# Reading an Interface: A Helical Minibinder on an Arginine-Rich Enzyme Surface

The target is a deazaflavin-dependent oxidoreductase of the nitroreductase family, from Actinomycetes. The site poses a mixed chemical problem. One part is crowded with arginines, whose positive charges need suitable partners. Beside it lies a greasy patch of alanine, leucine, isoleucine and phenylalanine, which offers little to a charged side chain. The loops between expose polar groups and bare backbone. How can one small helical protein serve all three?

Every structure and every effect on binding below is computed, a model's reasonable guess rather than a measurement.

Target sequence: MLTTRGRRTGALRRTALIYGRDGENYLLVASNGGADRHPAWYLNLTADPAVTVQVGSEVFAATARTADAAEKAALWERMTEVFPRYDLYRTKTERDLPLVILARV

Starting binder, 71 residues: SEEVEELREDLDDAINYFEEHREEIERSPELMRLFRDNLYQLLRRLLAAAPESERGEIRREYEPILRELFN

In the starting pose, the binder's helix 1 runs along the arginines and the loops, while its helix 2 covers much of the greasy patch. Each variant is compared with the parent, meaning the best design so far.

## 1. Y17->L + F35->Y

Y17, on helix 1 of the binder, lies against target residues L17 and I18 and hydrogen-bonds to the backbone of I18. F35, on helix 2, covers A16, L17 and I18 of the target. The first substitution removes an aromatic ring and its hydroxyl; the second adds a hydroxyl.

This variant is a far poorer predicted binder, so the parent stays. The model settles on no reliable docked arrangement, which leaves no new contacts to read. Leucine cannot make tyrosine's side-chain hydrogen bond, which may contribute, but the two substitutions cannot be separated.

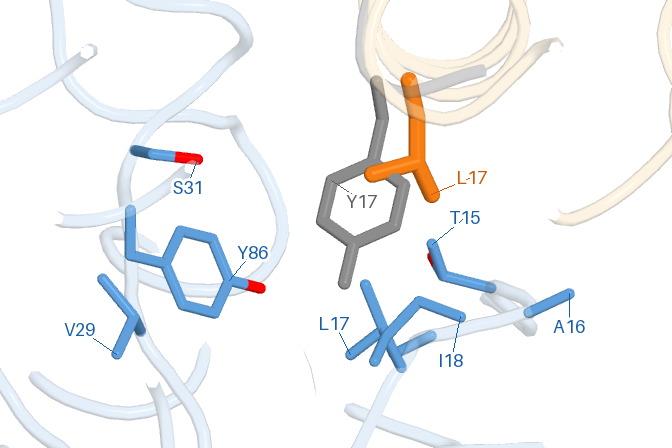
Y17->L near target residues L17, I18 and Y86, with the old side chain in gray, the new one in orange and the target in blue. The close-ups each come from a single predicted structure, whose polar contacts are dashed; the text follows the consensus of the predictions, so the two can differ.

## 2. E24->F + F35->V

Binder E24 sits near the end of helix 1, against the target's F83. F35 is again the helix 2 residue over A16, L17 and I18. One position gains an aromatic ring and the other loses one.

By the model, this variant is less likely to bind, and the parent is kept. F24 does find greasy company, touching I18, V82 and F83 of the target. V35, however, only grazes A16. The smaller valine probably leaves part of the patch uncovered, a loss that F24's new contacts do not appear to repay.

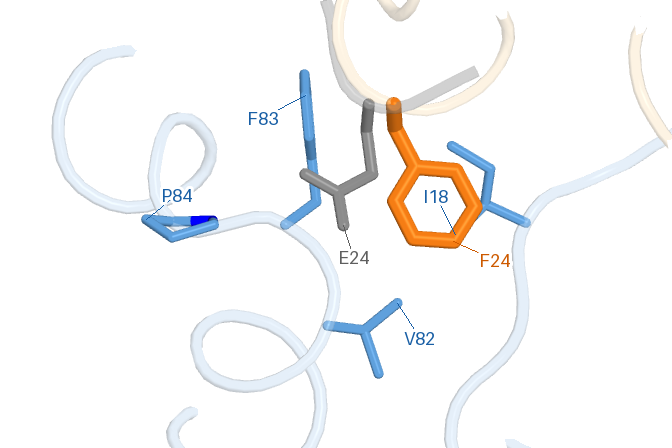
E24->F beside target residues I18, V82 and F83.

## 3. E6->Q + D10->L

These two helix 1 residues face the arginine-rich area. Binder E6 touches G6, R8 and T9 of the target, with hydrogen bonds to the T9 side chain and to the backbone of R8 and T9. Binder D10 forms a salt bridge with R13. Both substitutions remove a negative charge.

The pair is expected to hurt binding badly, and the parent stands. Again no dependable pose emerges. A likely reason is charge: glutamine and leucine are both neutral, so neither can pair with an arginine as an acid does.

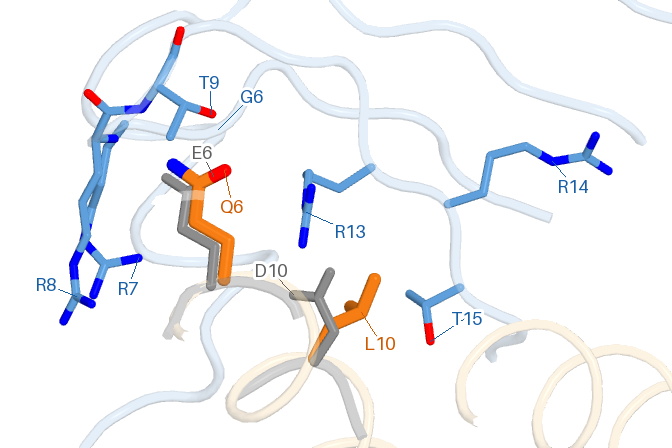
E6->Q and D10->L near target residues R8, T9 and R13, with the variant laid onto the earlier design's pose.

## 4. E6->Q + D13->K + E20->D

Here E6->Q returns with two other helix 1 substitutions. Binder D13 rests on P39 and hydrogen-bonds to the backbone of A40. Binder E20 hydrogen-bonds to S31 and to the backbone of G33, and also touches Y89. Lysine reverses the charge at 13, while aspartate keeps the charge at 20 on a shorter side chain.

The result is a much poorer predicted binder than the parent, which remains in place. With no trustworthy pose, the contacts cannot assign blame. The net loss of negative charge facing an arginine-rich surface is a reasonable suspect.

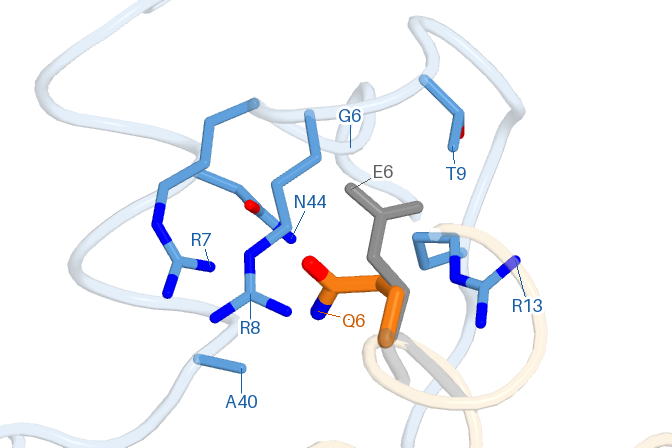
E6->Q near target residues R8, T9 and R13, with the variant laid onto the earlier design's pose.

## 5. Y17->I + N38->Q

Y17 keeps its role from the first variant, touching L17 and I18 of the target and hydrogen-bonding to the I18 backbone. Binder N38, on helix 2, lies against T15 and A16. Isoleucine is greasy and branched; glutamine keeps the amide of asparagine but is longer.

Binding is far less likely for this variant, by the model, and the parent is retained. No firm pose forms. As with leucine, isoleucine lacks a polar group to reach the I18 backbone, though the longer side chain at 38 may matter too.

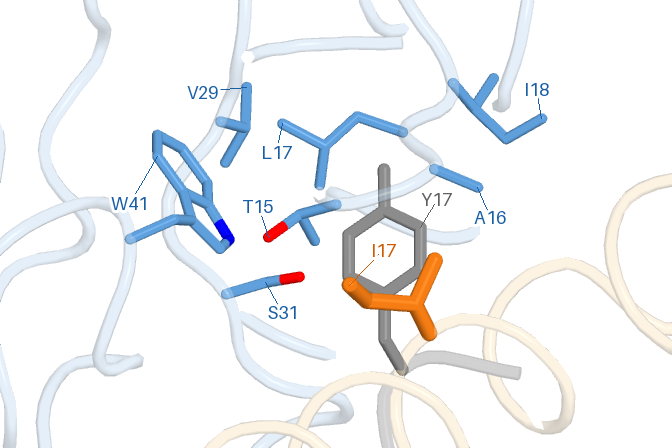
Y17->I near target residues A16, L17 and I18.

## 6. E57->A

Binder E57 is on helix 3, away from the interface, with no lasting contact to the target. Alanine removes its charge and most of its side chain.

The model sees essentially no change, and the parent is not replaced. A57 also stays clear of the target. The one new contact is elsewhere, between binder E6 and target R13. A position this remote offers little direct leverage on the interface.

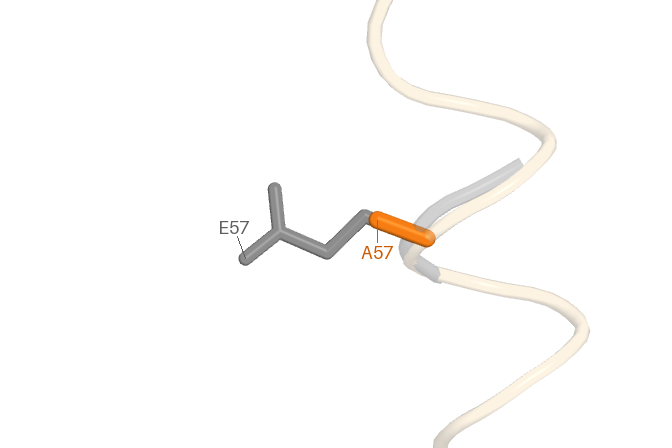
E57->A on helix 3, with no target residue close enough to be drawn.

## 7. F35->P

This single substitution returns to F35, the helix 2 residue over A16, L17 and I18 of the target. Proline is smaller, has no aromatic ring and fits poorly inside a helix.

It is expected to hurt binding severely, so the parent carries on. The model gives no reliable pose. Proline probably disturbs the helix as well as removing the aromatic cover, and here no second substitution shares the blame.

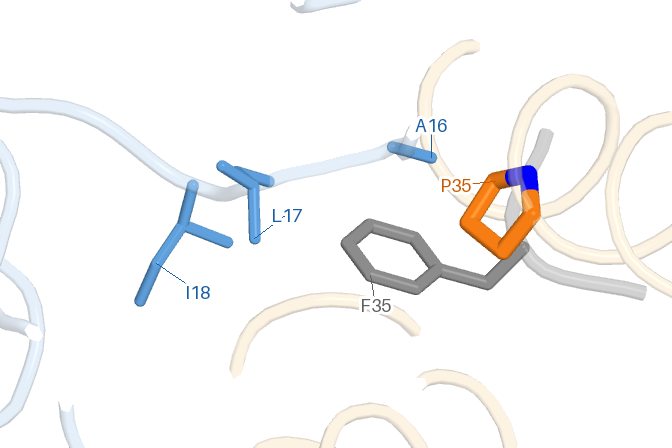
F35->P near target residues A16, L17 and I18.

## 8. R45->E

Binder R45, on helix 2, sits close to the target's R13, positive beside positive. Glutamate reverses the binder's charge.

The variant is a far better predicted binder and becomes the new parent. E45 itself makes no lasting contact in this pose. Elsewhere, binder N16 gains a hydrogen bond to N32, and N38 gains one to the backbone of R14. The simplest inference is relief of repulsion: the binder no longer presents a positive charge to an arginine.

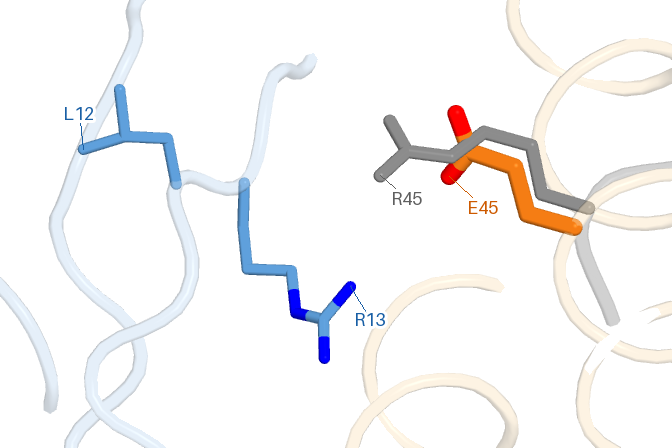
R45->E near target residues L12 and R13.

## 9. H21->P + E24->P

In the binder's helix 1, H21 touches I18, F83 and Y86 of the target and hydrogen-bonds to Y86, while E24 lies against F83. Both become proline, three positions apart.

Predicted binding is much poorer, and the R45->E design remains the parent. P21 only brushes Y89, P24 touches nothing for long, and binder Y17 loses its contact with I18. Two prolines probably disrupt this stretch of helix, so the harm extends beyond the two side chains.

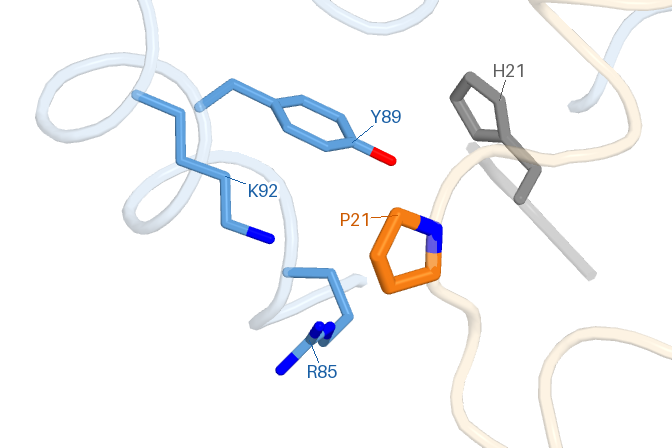
H21->P near target residues R85, Y89 and K92, with the old binder laid onto the new pose.

## 10. E6->Y + N38->E

In the current parent, binder E6 has its earlier contacts with G6, R8 and T9 plus a salt bridge with R13. N38 touches M1, T15 and A16 and hydrogen-bonds to the backbone of R14 and A16. The first substitution trades charge for an aromatic ring; the second adds charge.

This combination is far less likely to bind, by the model, and is not carried forward. Y6 still touches R8 and T9 but makes none of E6's polar contacts. E38 keeps its bond to the A16 backbone and loses the one to R14. Although E45 now pairs with R13, the salt bridges from E5 to R8 and from E9 to R7 disappear. Tyrosine's lack of charge likely weakens this arginine-facing cluster.

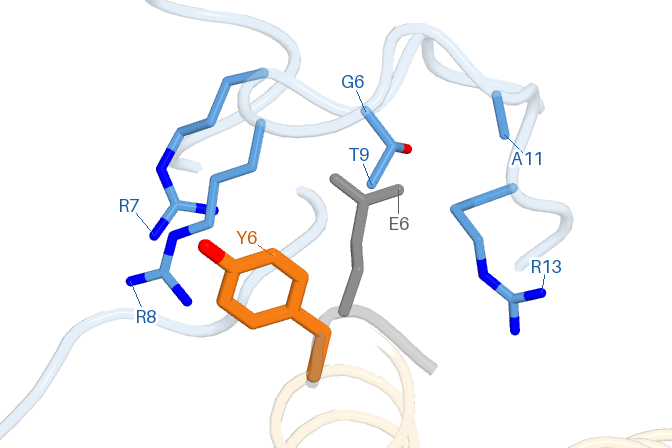
E6->Y among target residues R7, R8, T9 and R13.

## 11. I25->T

Binder I25, near the end of helix 1, only skims the target's I18. Threonine is also branched, but smaller and more polar.

The change makes a poorer predicted binder, and the parent holds. T25 skims I18 just as isoleucine did, while the hydrogen bond between binder N16 and target N32 is lost. The local contact does not explain the result; threonine's greater polarity beside a greasy residue is only a possible factor.

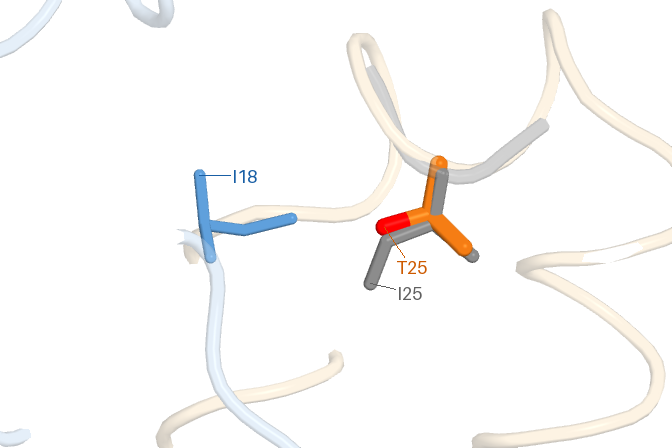
I25->T beside target residue I18.

## 12. Y17->W + E24->F

Two helix 1 positions gain aromatic bulk. Y17 touches the target's L17 and I18 and bonds to the I18 backbone; E24 rests on F83.

Despite the larger surfaces, the variant is expected to bind far worse, and the parent stays. W17 reaches L17, I18 and W41, and F24 reaches I18, V82 and F83. Yet the hydrogen bond to the I18 backbone is gone, and binder F35 and L34 lose contacts with I18 and A16. The extra bulk may crowd out helix 2's hold on the patch.

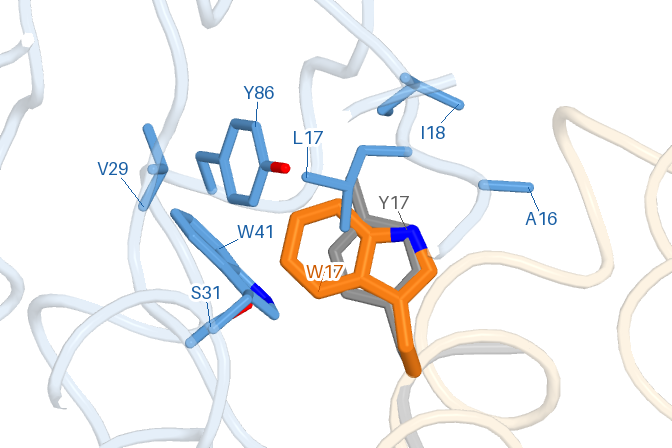
Y17->W near target residues L17, I18 and W41.

## 13. L7->V + Y17->E + E24->Q

All three positions are on helix 1. Binder L7 lies against R13, Y17 holds its place at L17 and I18, and E24 touches F83. The substitutions bring a smaller greasy residue, an acid in place of an aromatic, and a neutral amide in place of an acid.

Together they give a better predicted binder, which becomes the new parent. V7 barely meets R13. E17 still touches L17 and, notably, keeps a hydrogen bond to the I18 backbone. Q24 now rests on I18. Retaining that polar link may help E17 succeed where greasier replacements did not, but the gain belongs to the trio, not to any one member.

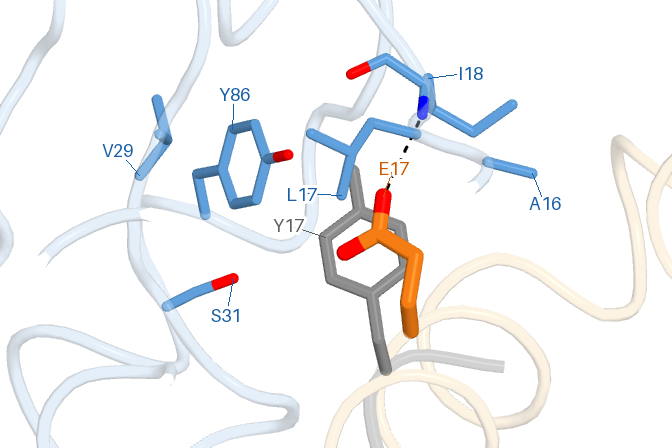
Y17->E near target residues L17 and I18.

## 14. E2->D + D10->F

At the start of helix 1, binder E2 forms a salt bridge with R8. D10 forms one with R13. Aspartate shortens the first acid, and phenylalanine replaces the second with a ring.

The two designs come out about level, so the parent is kept. D2 only grazes R8 and T9, but F10 spreads over R13, R14, T15, A40 and W41, and binder E3 and E6 form salt bridges with R13. Broad aromatic contact and these neighboring acids perhaps offset the lost charge.

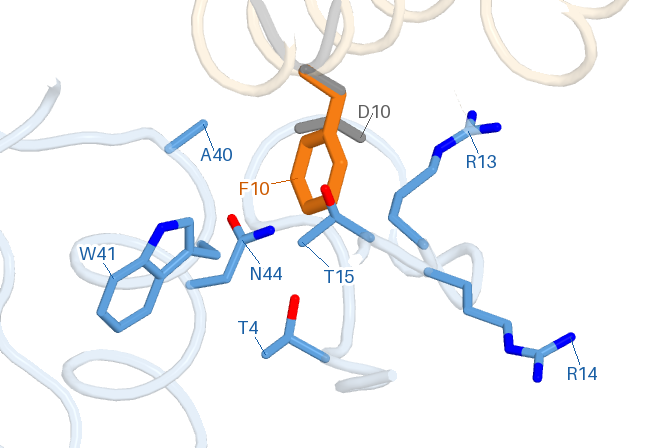
D10->F among target residues R13, R14, T15, A40 and W41.

## 15. L39->I + E57->A

Binder L39 is on helix 2 and E57 on helix 3; neither has a lasting contact with the target. The first substitution only reshapes a greasy side chain, and the second removes a charge.

The model favors this variant over the parent, and it takes over that role. Both new residues remain clear of the target, so the contacts offer no explanation. E57->A alone made no difference in an earlier parent, which hints at L39->I without proving it.

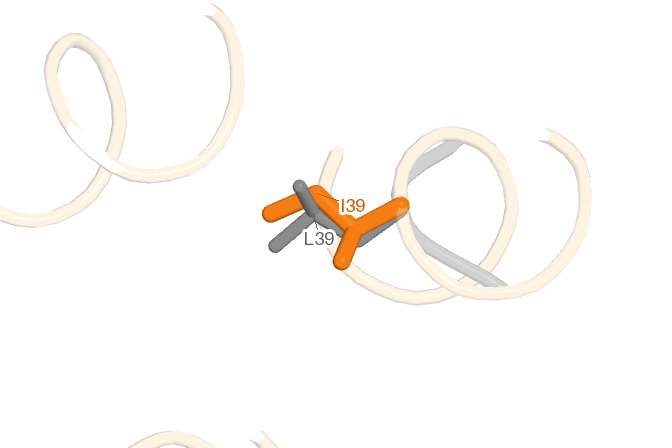
L39->I on helix 2, with no target residue close enough to be drawn.

## 16. D10->S

Binder D10 pairs with the target's R13 through a salt bridge. Serine is small and polar but uncharged.

Binding becomes less likely, by the model, and the parent remains. S10 barely meets R13 and A40. Binder E3 and E6 do gain salt bridges with R13, but N16 loses its contact with N32 and E20 its contact with Y89. Serine offers neither the charge of aspartate nor the reach of phenylalanine, which fits the weaker prediction.

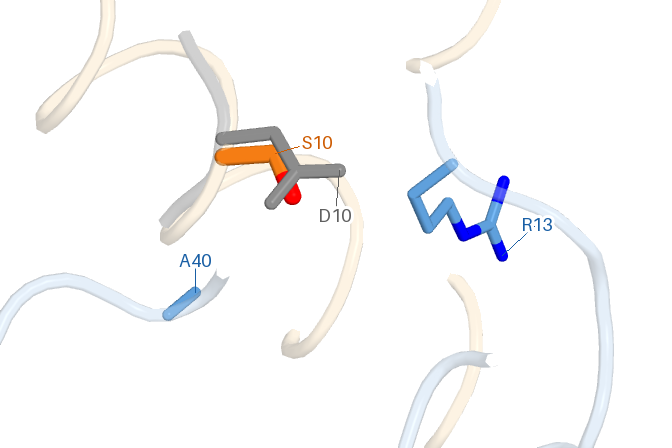
D10->S near target residues R13 and A40.

## The final design

The best design overall is the L39->I + E57->A variant, which also carries R45->E, L7->V, Y17->E and E24->Q. It is a far better predicted binder than the start.

Final binder: SEEVEEVREDLDDAINEFEEHREQIERSPELMRLFRDNIYQLLRELLAAAPESERGAIRREYEPILRELFN

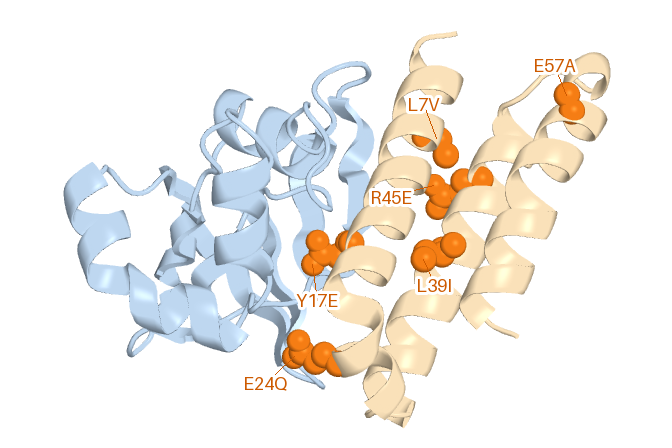
The whole final complex, with the target in pale blue, the binder in pale orange and the side chains that differ from the start as orange spheres.

## What this target wants from a binder

The predictions favor an acidic helix 1 facing the arginines. E2, E5, E6, E9 and D10 of the final binder pair with or touch R7, R8 and R13. At 6, neutral glutamine and tyrosine both fared badly, though always with other substitutions. At 10, aspartate is the safe choice: serine alone was worse, while phenylalanine, tested with E2->D, held level. The clearest single lesson is at 45, where a positive charge near R13 is best avoided.

Farther along helix 1, polar side chains suit the loops: D13 reaches R37 and the A40 backbone, N16 meets N32, and E20 meets S31 and G33. Position 17 seems to want a group that can bond to the I18 backbone while lying near L17, as glutamate does; leucine, isoleucine and tryptophan all did poorly in combinations.

Helix 2 should keep its greasy cover. F35 lies over A16, L17 and I18, and tyrosine, valine and proline all fared worse there, with proline tested alone. L34 supports it at M1 and A16. N38 belongs beside T15 and A16, since neither glutamine nor glutamate helped, although both came with other substitutions.

Avoid proline within these helices, and do not assume that more aromatic bulk means better predicted binding: phenylalanine at 24 gained contacts in two losing combinations. Finally, residues away from the interface can still matter, even when the contacts cannot say why.